The binder covers a largely hydrophobic patch, formed by a helix and nearby strands and loops, on a DUF1285 domain-containing protein from Pseudomonadota. All structures and binding outcomes here are computed, not measured.

Target: MDDFETGQNPPARAPGQAGTCGALPFVISRDGTWLYRGSPIRRKPMVCLFASTLRRDAQGGFRLQTPVEQGTIEVEDAPFVANHLEWHGCGRGQVLSFRTNVDQVICAGPDHPIRCDWNVPCEGCGTGPVPYLHVRDGDGALPIEARIARPVYYELAALAVEGYHQGVPCLGVWSQNVFFPLSAMEAAS

Starting 64-residue minibinder: MKEEKLEKVKEEIKEYAEFFSKESGSPIEVEFNDDGTLTIKVEGSPFFKFIAEVLIAYWRKLRR

Predicted complex (target, then binder):
């Protein structure tokens, strides 16, 4: 006996297409814009609502998940964008506080590191390394991150000091007693 | 619980349902029942069922 409720829905689903276990028609673009069937969702509270359901699986894929339904989404780069920075304190005890496009507030430090491939130019972005901020853990080792927006990166660069990463001199920022490298020293170093 | 906050949330849910309904052309009917529950009627793909479940969960959390 089928569990299918007849008479209420159009027929003709392929076997194995149940509920929302497939791809949802959402894409999170590189600039953090949510697209529904290619059209931007411009209502921030709706974006924040759906963003709150976002999870990342152990293979690096993204999904939206409620207690009863889930579906995959496409994310072009990072699902969030850190577009605001405040800082307090000075020296190694400085605290860098970021806000994302979905109003998350994250303090960089041991629990939320800044990741930057400071030795590798950013392909496609045109201006060098692109830093990312850990927002929350995924199901596996791959975290859910925010891309640090270019204007915010320039604010970080203005706060940068000389330091070392694995013996290599570099420029970076301190937050919560952790040094986060951002860029190589110029060739004269 | 403030009635103004609850009415604002009802408006938000109606706006979200209308957005998805207009973009797809599929009707999404929203009803706030006298017992405080939310009924959403959708037709079509499993995606609209997912949308309805998200909105119902949102309402349930905020009504508490």
């Amino acid at each position: 006996m089928d569990d299918f409720e007849t008479g209420q829905n159009p027929p003709a689903r392929a076997p194995g297409q149940a509920g929302t276990c497939g791809a949802l028609p959402f894409v999170i673009s590189r600039d953090g814009t949510w697209l529904y069937r290619g059209s931007p969702i411009r209502r921030k509270p709706m974006v924040c609502l759906f963003a709150s359901t976002l999870r990342r699986d152990a293979q690096g894929g993204f999904r939206l998940q409620t207690p009863v339904e889930q579906g995959t989404i496409e994310v072009e780069d990072a699902p969030f964008v850190a577009n605001h920075l405040e800082w307090h304190g000075c020296g190694r005890g400085q605290v860098l506080s970021f806000r994302t496009n979905v109003d998350q507030v994250i303090c960089a430090g041991p629990d939320h590191p800044i990741r930057c491939d400071w030795n590798v130019p950013c392909e496609g972005c045109g201006t060098g390394p692109v830093p990312y901020l850990h927002v929350r853990d995924g199901d596996g080792a791959l975290p859910i991150e925010a891309r640090i927006a270019r204007p915010v990166y320039y604010e970080l660069a203005a706060l940068a000091v000389e330091g070392y990463h694995q013996g290599v001199p570099c420029l970076g920022v301190w937050s919560q007693n952790v040094f986060f490298p951002l860029s190589a020293m110029e060739a004269a170093s | 619980m403030k009635e103004e906050k609850l009415e604002k949330v009802k408006e938000e849910i109606k706006e979200y349902a209308e957005f998805f309904s207009k973009e797809s052309g599929s009707p999404i009917e929203v009803e706030f029942n006298d017992d405080g529950t939310l009924t959403i009627k959708v037709e079509g793909s499993p995606f609209f069922k997912f949308i309805a479940e998200v909105l119902i969960a949102y309402w349930r959390k905020l009504r508490r």

Two binder helices lie across the target's Tyr36, Met46, Leu49 and Phe50. Each step makes substitutions in the binder and is compared with the working design, the best so far.

## Step 1

The binder's Phe19 touches target Tyr36 and Met46, its Phe50 target Leu24, Phe50 and Leu64, and its Val54 target Leu49 and Phe50; its Phe48 has no steady partner. What's the likely effect of Phe19→Val + Phe48→Trp + Phe50→Arg + Val54→Tyr?

Prediction: Likely a large loss in binding. No reliable pose emerges. Putting charged arginine among hydrophobic side chains is one plausible cause.

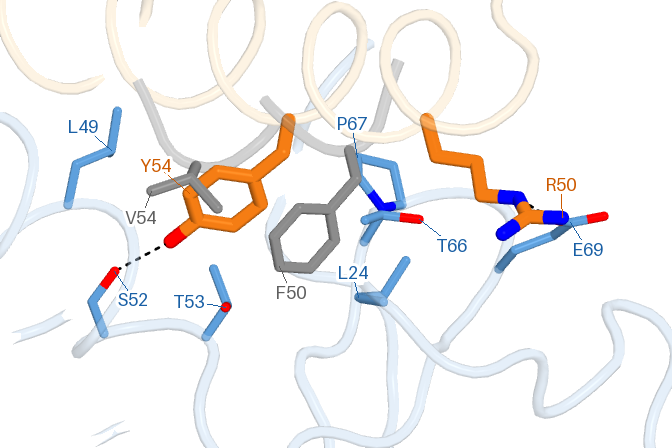
Phe50→Arg and Val54→Tyr near target Leu24, Leu49 and Thr66, with old side chains gray, new ones orange and target residues blue. In every panel, a dashed line is a polar contact in that particular model; the text counts only contacts that most of the models share.

## Step 2

Binder Tyr16 rests on target Pro45 and Met46, and binder Phe47 on target Leu24, Pro25, Phe26 and Tyr36; the binder's Pro46 and Phe48 contribute little contact. Does Tyr16→Trp + Pro46→Ala + Phe47→Met + Phe48→Ser improve binding?

Prediction: No, a regression. Tryptophan and methionine keep the old partners, and alanine meets target Cys21, so the contacts offer no clear explanation.

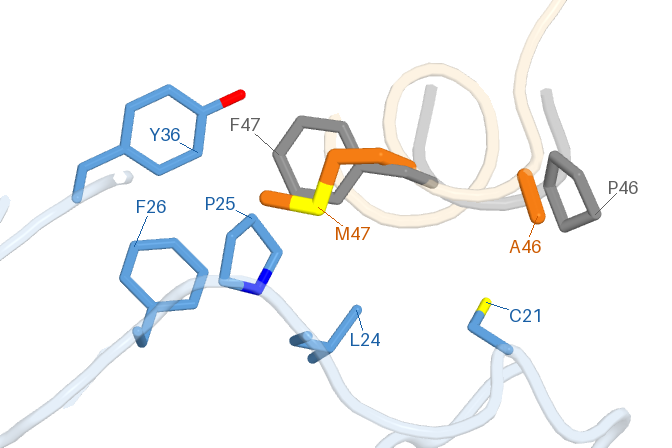
Phe47→Met and Pro46→Ala near target Cys21, Phe26 and Tyr36, with the old binder overlaid on the new pose.

## Step 3

Binder Glu15 forms a salt bridge with target Arg43, and binder Phe50 sits among hydrophobic target residues. Can you tell whether Glu15→Met + Phe50→Lys improves or worsens binding?

Prediction: It worsens it greatly, with no dependable pose. Methionine cannot form the salt bridge, and lysine, like arginine before it, probably suits the nonpolar site poorly.

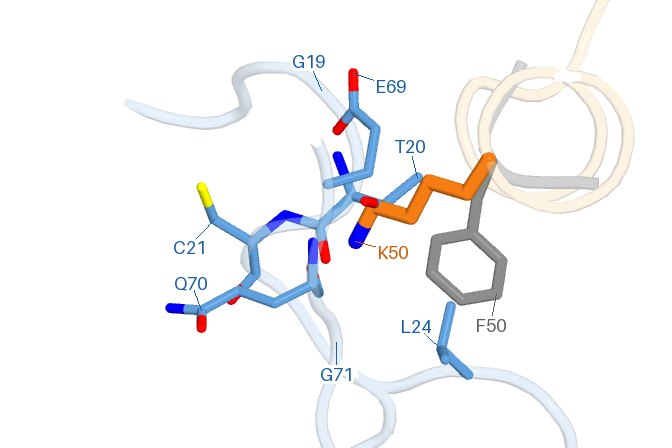
Phe50→Lys near target Leu24 and Glu69, with the variant overlaid on the earlier pose.

## Step 4

Binder Tyr16 touches target Pro45 and Met46, binder Glu23 target Tyr36, and binder Glu53 target Val68; binder Pro46 grazes target Thr20. If we make Tyr16→Phe + Glu23→Val + Pro46→Tyr + Glu53→Lys, do we lose affinity?

Prediction: Yes, affinity falls. The pose is too uncertain to show which substitution is responsible.

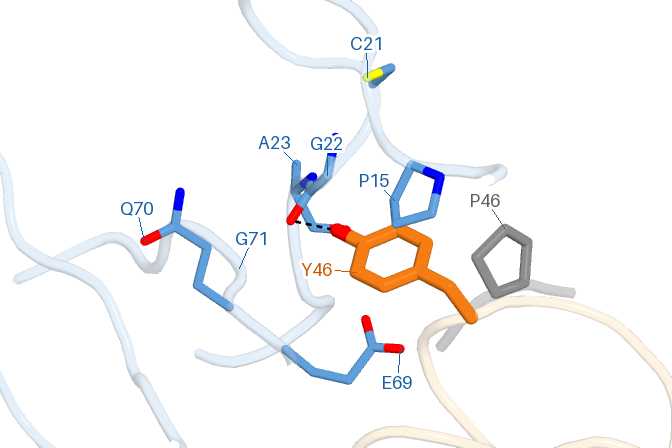
Pro46→Tyr near target Cys21, Glu69 and Gln70.

## Step 5

Binder Tyr16 lies on the target's helix, binder Glu23 and Phe47 share target Tyr36, and binder Leu55 brushes target Leu49. Claim: Tyr16→His + Glu23→Lys + Phe47→Tyr + Leu55→Gly binds about as well as the working design. True or false?

Prediction: False; it binds far worse, and its placement is uncertain. Glycine may weaken the binder's second helix, though the other changes could matter too.

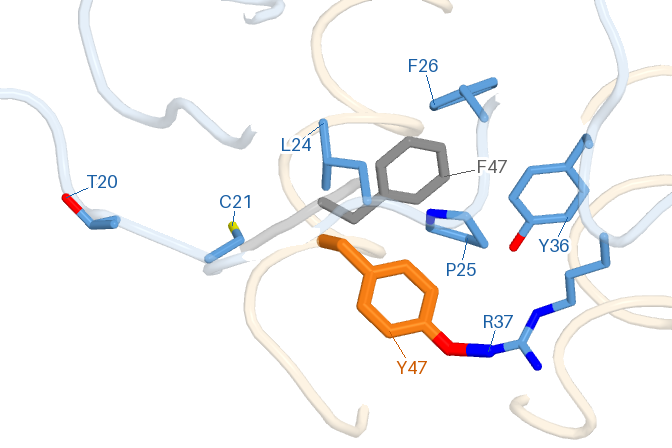
Phe47→Tyr near target Pro25, Tyr36 and Arg37.

## Step 6

Binder Ser24 only skims target Tyr36, while binder Phe47 contacts target Leu24, Pro25, Phe26 and Tyr36. What's the likely effect of Ser24→Asp + Phe47→His?

Prediction: Likely a large gain in binding, and this becomes the working design. Both new side chains hydrogen-bond to target Tyr36, and aspartate forms a salt bridge with target Arg37. Histidine gives up target Phe26 but keeps its other partners. As the pose shifts, binder Glu23 gains a hydrogen bond to target Ser39. Polar partners probably suit this edge of the patch, where the tyrosine offers a hydroxyl as well as a ring.

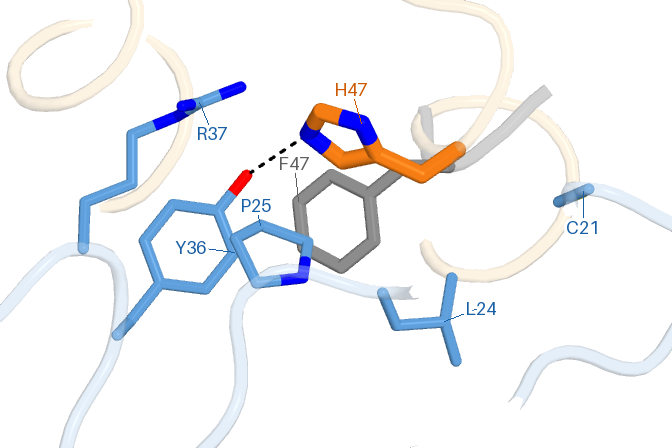
Phe47→His near target Pro25, Tyr36 and Arg37, with the old binder overlaid on the new pose.

## Step 7

Binder Glu23 now touches target Tyr36 and hydrogen-bonds to target Ser39; binder Lys61 has no regular partner. Is Glu23→Leu + Lys61→Glu an improvement?

Prediction: No; binding is neither better nor worse, so the working design stays. Leucine lies against both target residues, suggesting that packing can replace the hydrogen bond. Position 61 remains out of steady contact.

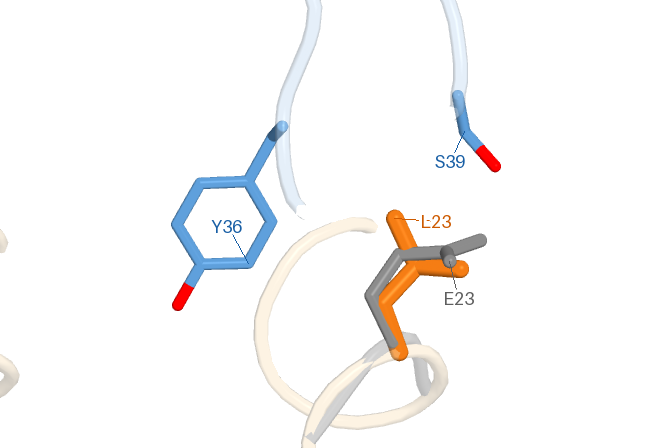
Glu23→Leu beside target Tyr36 and Ser39, with the old binder overlaid on the new pose.

## Step 8

Binder Phe20 nestles among target Phe26, Tyr36, Met46 and Phe50, and binder Lys49 touches target Glu69. Does Phe20→Glu + Lys49→Glu improve or worsen binding?

Prediction: It worsens it sharply. The pose moves, and binder Glu20 bonds with target Tyr36 and Arg37 instead of filling the hydrophobic cluster. Binder Phe19 loses its packing, and binder Glu49 sits near the like charge of target Glu69. The new polar bonds apparently cannot repay these costs.

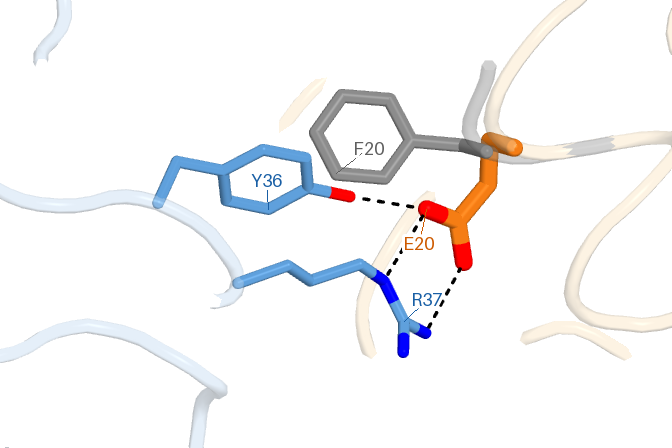
Phe20→Glu near target Tyr36 and Arg37, with the old binder overlaid on the new pose.

## Step 9

Binder Asp24 bonds with target Tyr36 and Arg37, while binder Pro46 just reaches target Cys21. If we make Asp24→Ala + Pro46→Ile, do we lose affinity?

Prediction: No, affinity is kept, and the working design is unchanged. Alanine loses both bonds, and isoleucine adds little contact. This suggests that binder His47 matters more than Asp24 in step 6, although a new backbone hydrogen bond between binder Glu23 and target Arg37 may compensate.

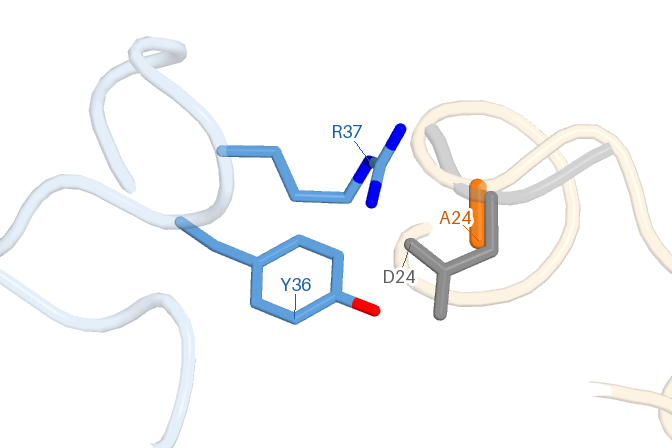
Asp24→Ala beside target Tyr36 and Arg37.

## Step 10

Binder Glu23 contacts target Tyr36 and Ser39, and binder Tyr58 rests on target Leu49. Claim: Glu23→Lys + Tyr58→Ile leaves binding about equal. True or false?

Prediction: False; the variant binds much worse. Both positions keep their partners, so the contacts do not explain it. Lysine may be unwelcome near target Arg37, but its effect is not isolated.

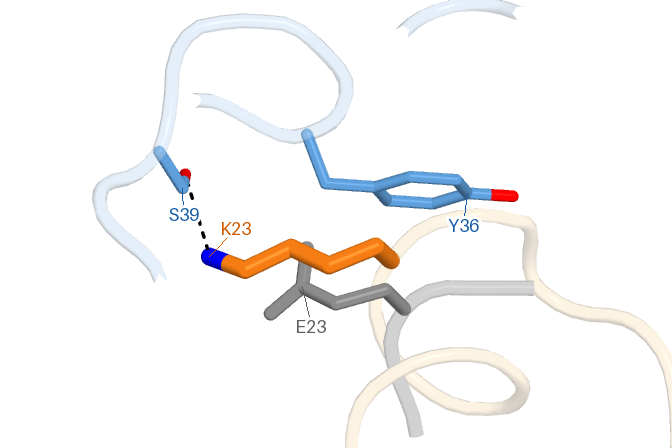
Glu23→Lys beside target Tyr36 and Ser39.

## Step 11

Binder Phe20 occupies the hydrophobic cluster and binder Glu53 touches target Val68; binder Ala57 and Arg60 lack steady partners. What's the likely effect of Phe20→Glu + Glu53→Ile + Ala57→Gln + Arg60→Trp?

Prediction: Likely a heavy loss in binding. Isoleucine meets target Glu69, while glutamine and tryptophan hardly reach the target. As in step 8, binder Glu20 turns to target Tyr36 and Arg37, the pose shifts, and binder Phe19 loses target Met46. The repetition points to losing the ring at position 20.

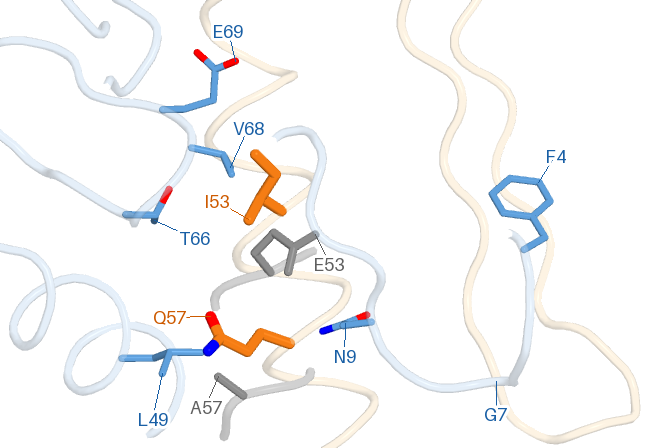
Glu53→Ile and Ala57→Gln near target Leu49, Val68 and Glu69.

## Step 12

Binder Glu23 meets target Tyr36 and Ser39, and binder Glu53 leans on target Val68. Does Glu23→Leu + Glu53→Ala improve binding?

Prediction: No; binding is about the same, and the pair is not adopted. Leucine packs as in step 7, and alanine only brushes target Thr66 and Val68. Neither glutamate appears essential.

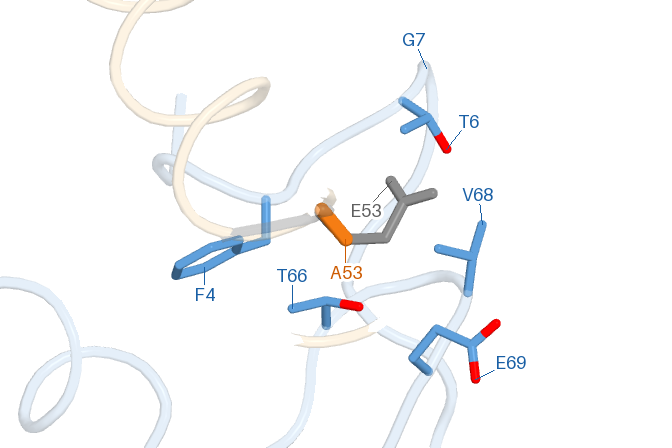
Glu53→Ala near target Thr66, Val68 and Glu69.

## Step 13

Binder Val54 sits against target Leu49 and Phe50; binder Arg64 makes no lasting contact. Is binding better or worse with Val54→Met + Arg64→Gln?

Prediction: Worse. Methionine also reaches target Thr53, but the pose shifts, separating binder Phe19 from target Met46 and binder Ile51 from target Phe50. With position 64 still out of contact, the likelier cause is crowding at position 54.

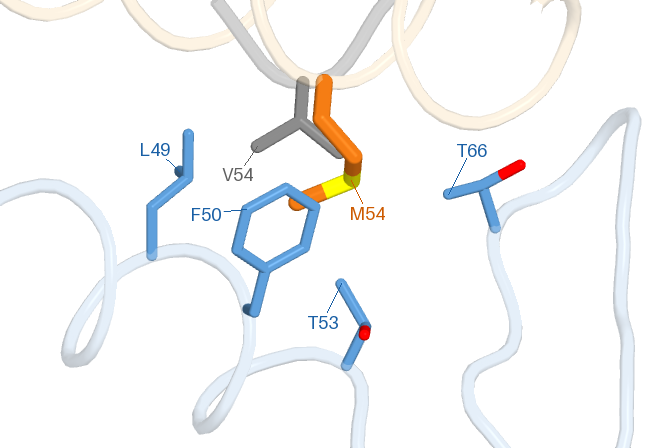
Val54→Met among target Leu49, Phe50 and Thr53.

## Step 14

Binder Glu15 pairs with target Arg43, binder Glu23 with target Tyr36 and Ser39, and binder Lys49 with target Glu69; binder Ala57 has no steady partner. If we make Glu15→Tyr + Glu23→Arg + Lys49→Tyr + Ala57→Pro, does affinity drop?

Prediction: Yes, steeply, and no trustworthy pose remains. Proline may disrupt the second helix, and tyrosine cannot preserve the salt bridge to target Arg43.

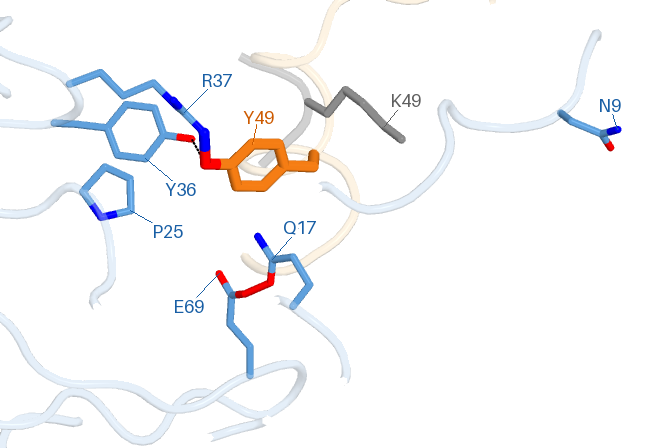
Lys49→Tyr near target Asn9, Gln17 and Glu69.

## Step 15

Binder Glu23 hydrogen-bonds to target Ser39, binder Pro46 grazes target Cys21, and binder Tyr58 and, lightly, Leu55 touch target Leu49. Claim: Glu23→Asn + Pro46→Leu + Leu55→Ala + Tyr58→Phe binds about as well as the working design. True or false?

Prediction: False; it binds far worse. Most of these contacts survive, but alanine loses touch, the pose moves, and binder Ile51 leaves target Phe50. As with glycine earlier, shrinking position 55 may remove support within the binder.

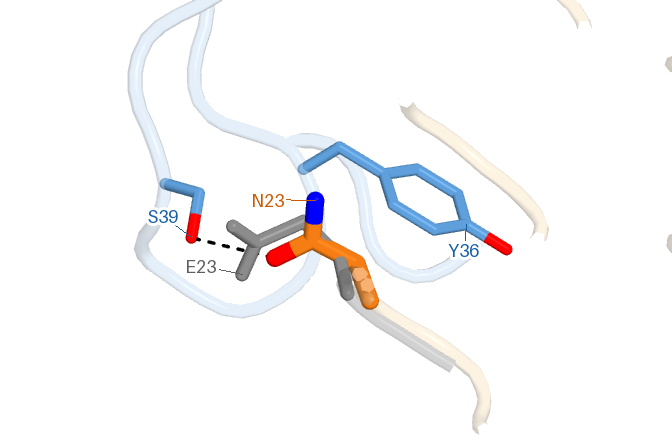
Glu23→Asn beside target Tyr36 and Ser39.

## Step 16

Binder Lys41, Ile56 and Ala57 have no steady target contacts, while binder Tyr58 lies on target Leu49. What's the likely effect of Lys41→Arg + Ile56→Leu + Ala57→Arg + Tyr58→Arg?

Prediction: Likely a gain in binding, and all four are carried forward. Binder Arg41 forms a salt bridge with target Glu5, binder Leu56 packs against target Asp2, Asp3 and Phe4, and binder Arg57 reaches target Thr66 and Pro67. Binder Arg58 keeps target Leu49. The backbone of binder Leu38 also hydrogen-bonds to target Asp2 and Asp3. Engaging the target's acidic N-terminal segment probably helps, though no substitution can be credited alone.

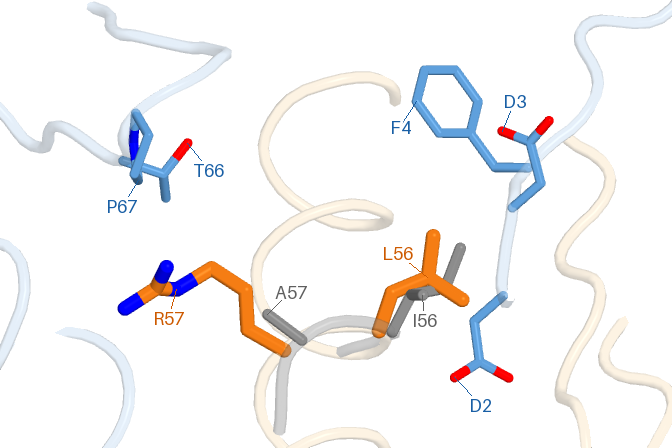
Ile56→Leu and Ala57→Arg near target Asp2, Phe4 and Thr66, with the old binder overlaid on the new pose.

## Step 17

Binder Phe19 touches target Tyr36, Ile41 and Met46, and binder Val54 target Leu49 and Phe50. Binder Arg41 and His47 bond with target Glu5 and Tyr36, respectively. Is Phe19→Trp + Arg41→Lys + His47→Tyr + Val54→Ile an improvement?

Prediction: No, a regression. Tryptophan and isoleucine keep the old partners, but tyrosine hydrogen-bonds to target Arg37 instead of Tyr36. Lysine lets go of target Glu5, and the backbone bonds from binder Leu38 vanish. A looser hold on the N-terminal segment is one likely contributor.

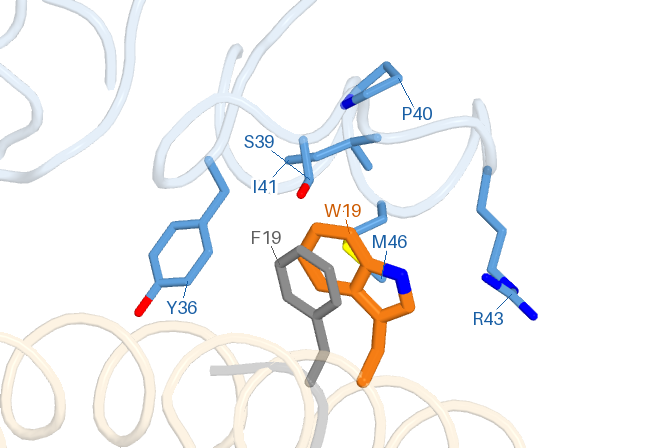
Phe19→Trp among target Tyr36, Ile41 and Met46.

## What the target wants

The best design comes from step 16 and carries Ser24→Asp + Lys41→Arg + Phe47→His + Ile56→Leu + Ala57→Arg + Tyr58→Arg. It is predicted to bind far better than the start, with a confidently modelled interface.

Final sequence: MKEEKLEKVKEEIKEYAEFFSKEDGSPIEVEFNDDGTLTIRVEGSPHFKFIAEVLLRRWRKLRR

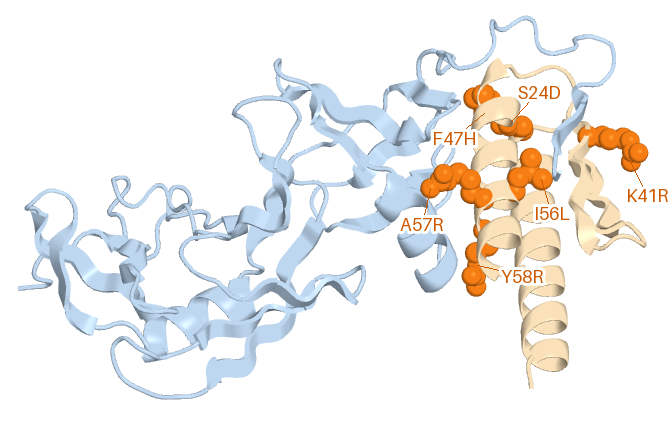
The final complex, with the target pale blue, the binder pale orange and side chains that differ from the start as orange spheres.

The predictions favor a hydrophobic center: binder Phe19 and Phe20 over target Tyr36 and Met46, binder Phe50 against target Leu24, Phe50 and Leu64, and compact binder Val54 beside target Leu49.

At the edge, they favor binder His47 hydrogen-bonding to target Tyr36, and binder Glu15 facing target Arg43. Binder position 23 accepts glutamate or leucine, and positions 24 and 53 tolerate alanine.

They also favor holding the target's N-terminal segment. In the final model, binder Leu38, Ile40 and Val42 pair with it through their backbones, binder Leu56 packs on target Phe4, and binder Arg41, Arg60 and Arg63 form salt bridges with target Glu5 or Asp2.

The predictions weigh against charge at binder positions 20 and 50, positive charge at 23, larger side chains at 54, and glycine or proline at 55 and 57, respectively. Each warning comes from combined substitutions, so it remains an inference.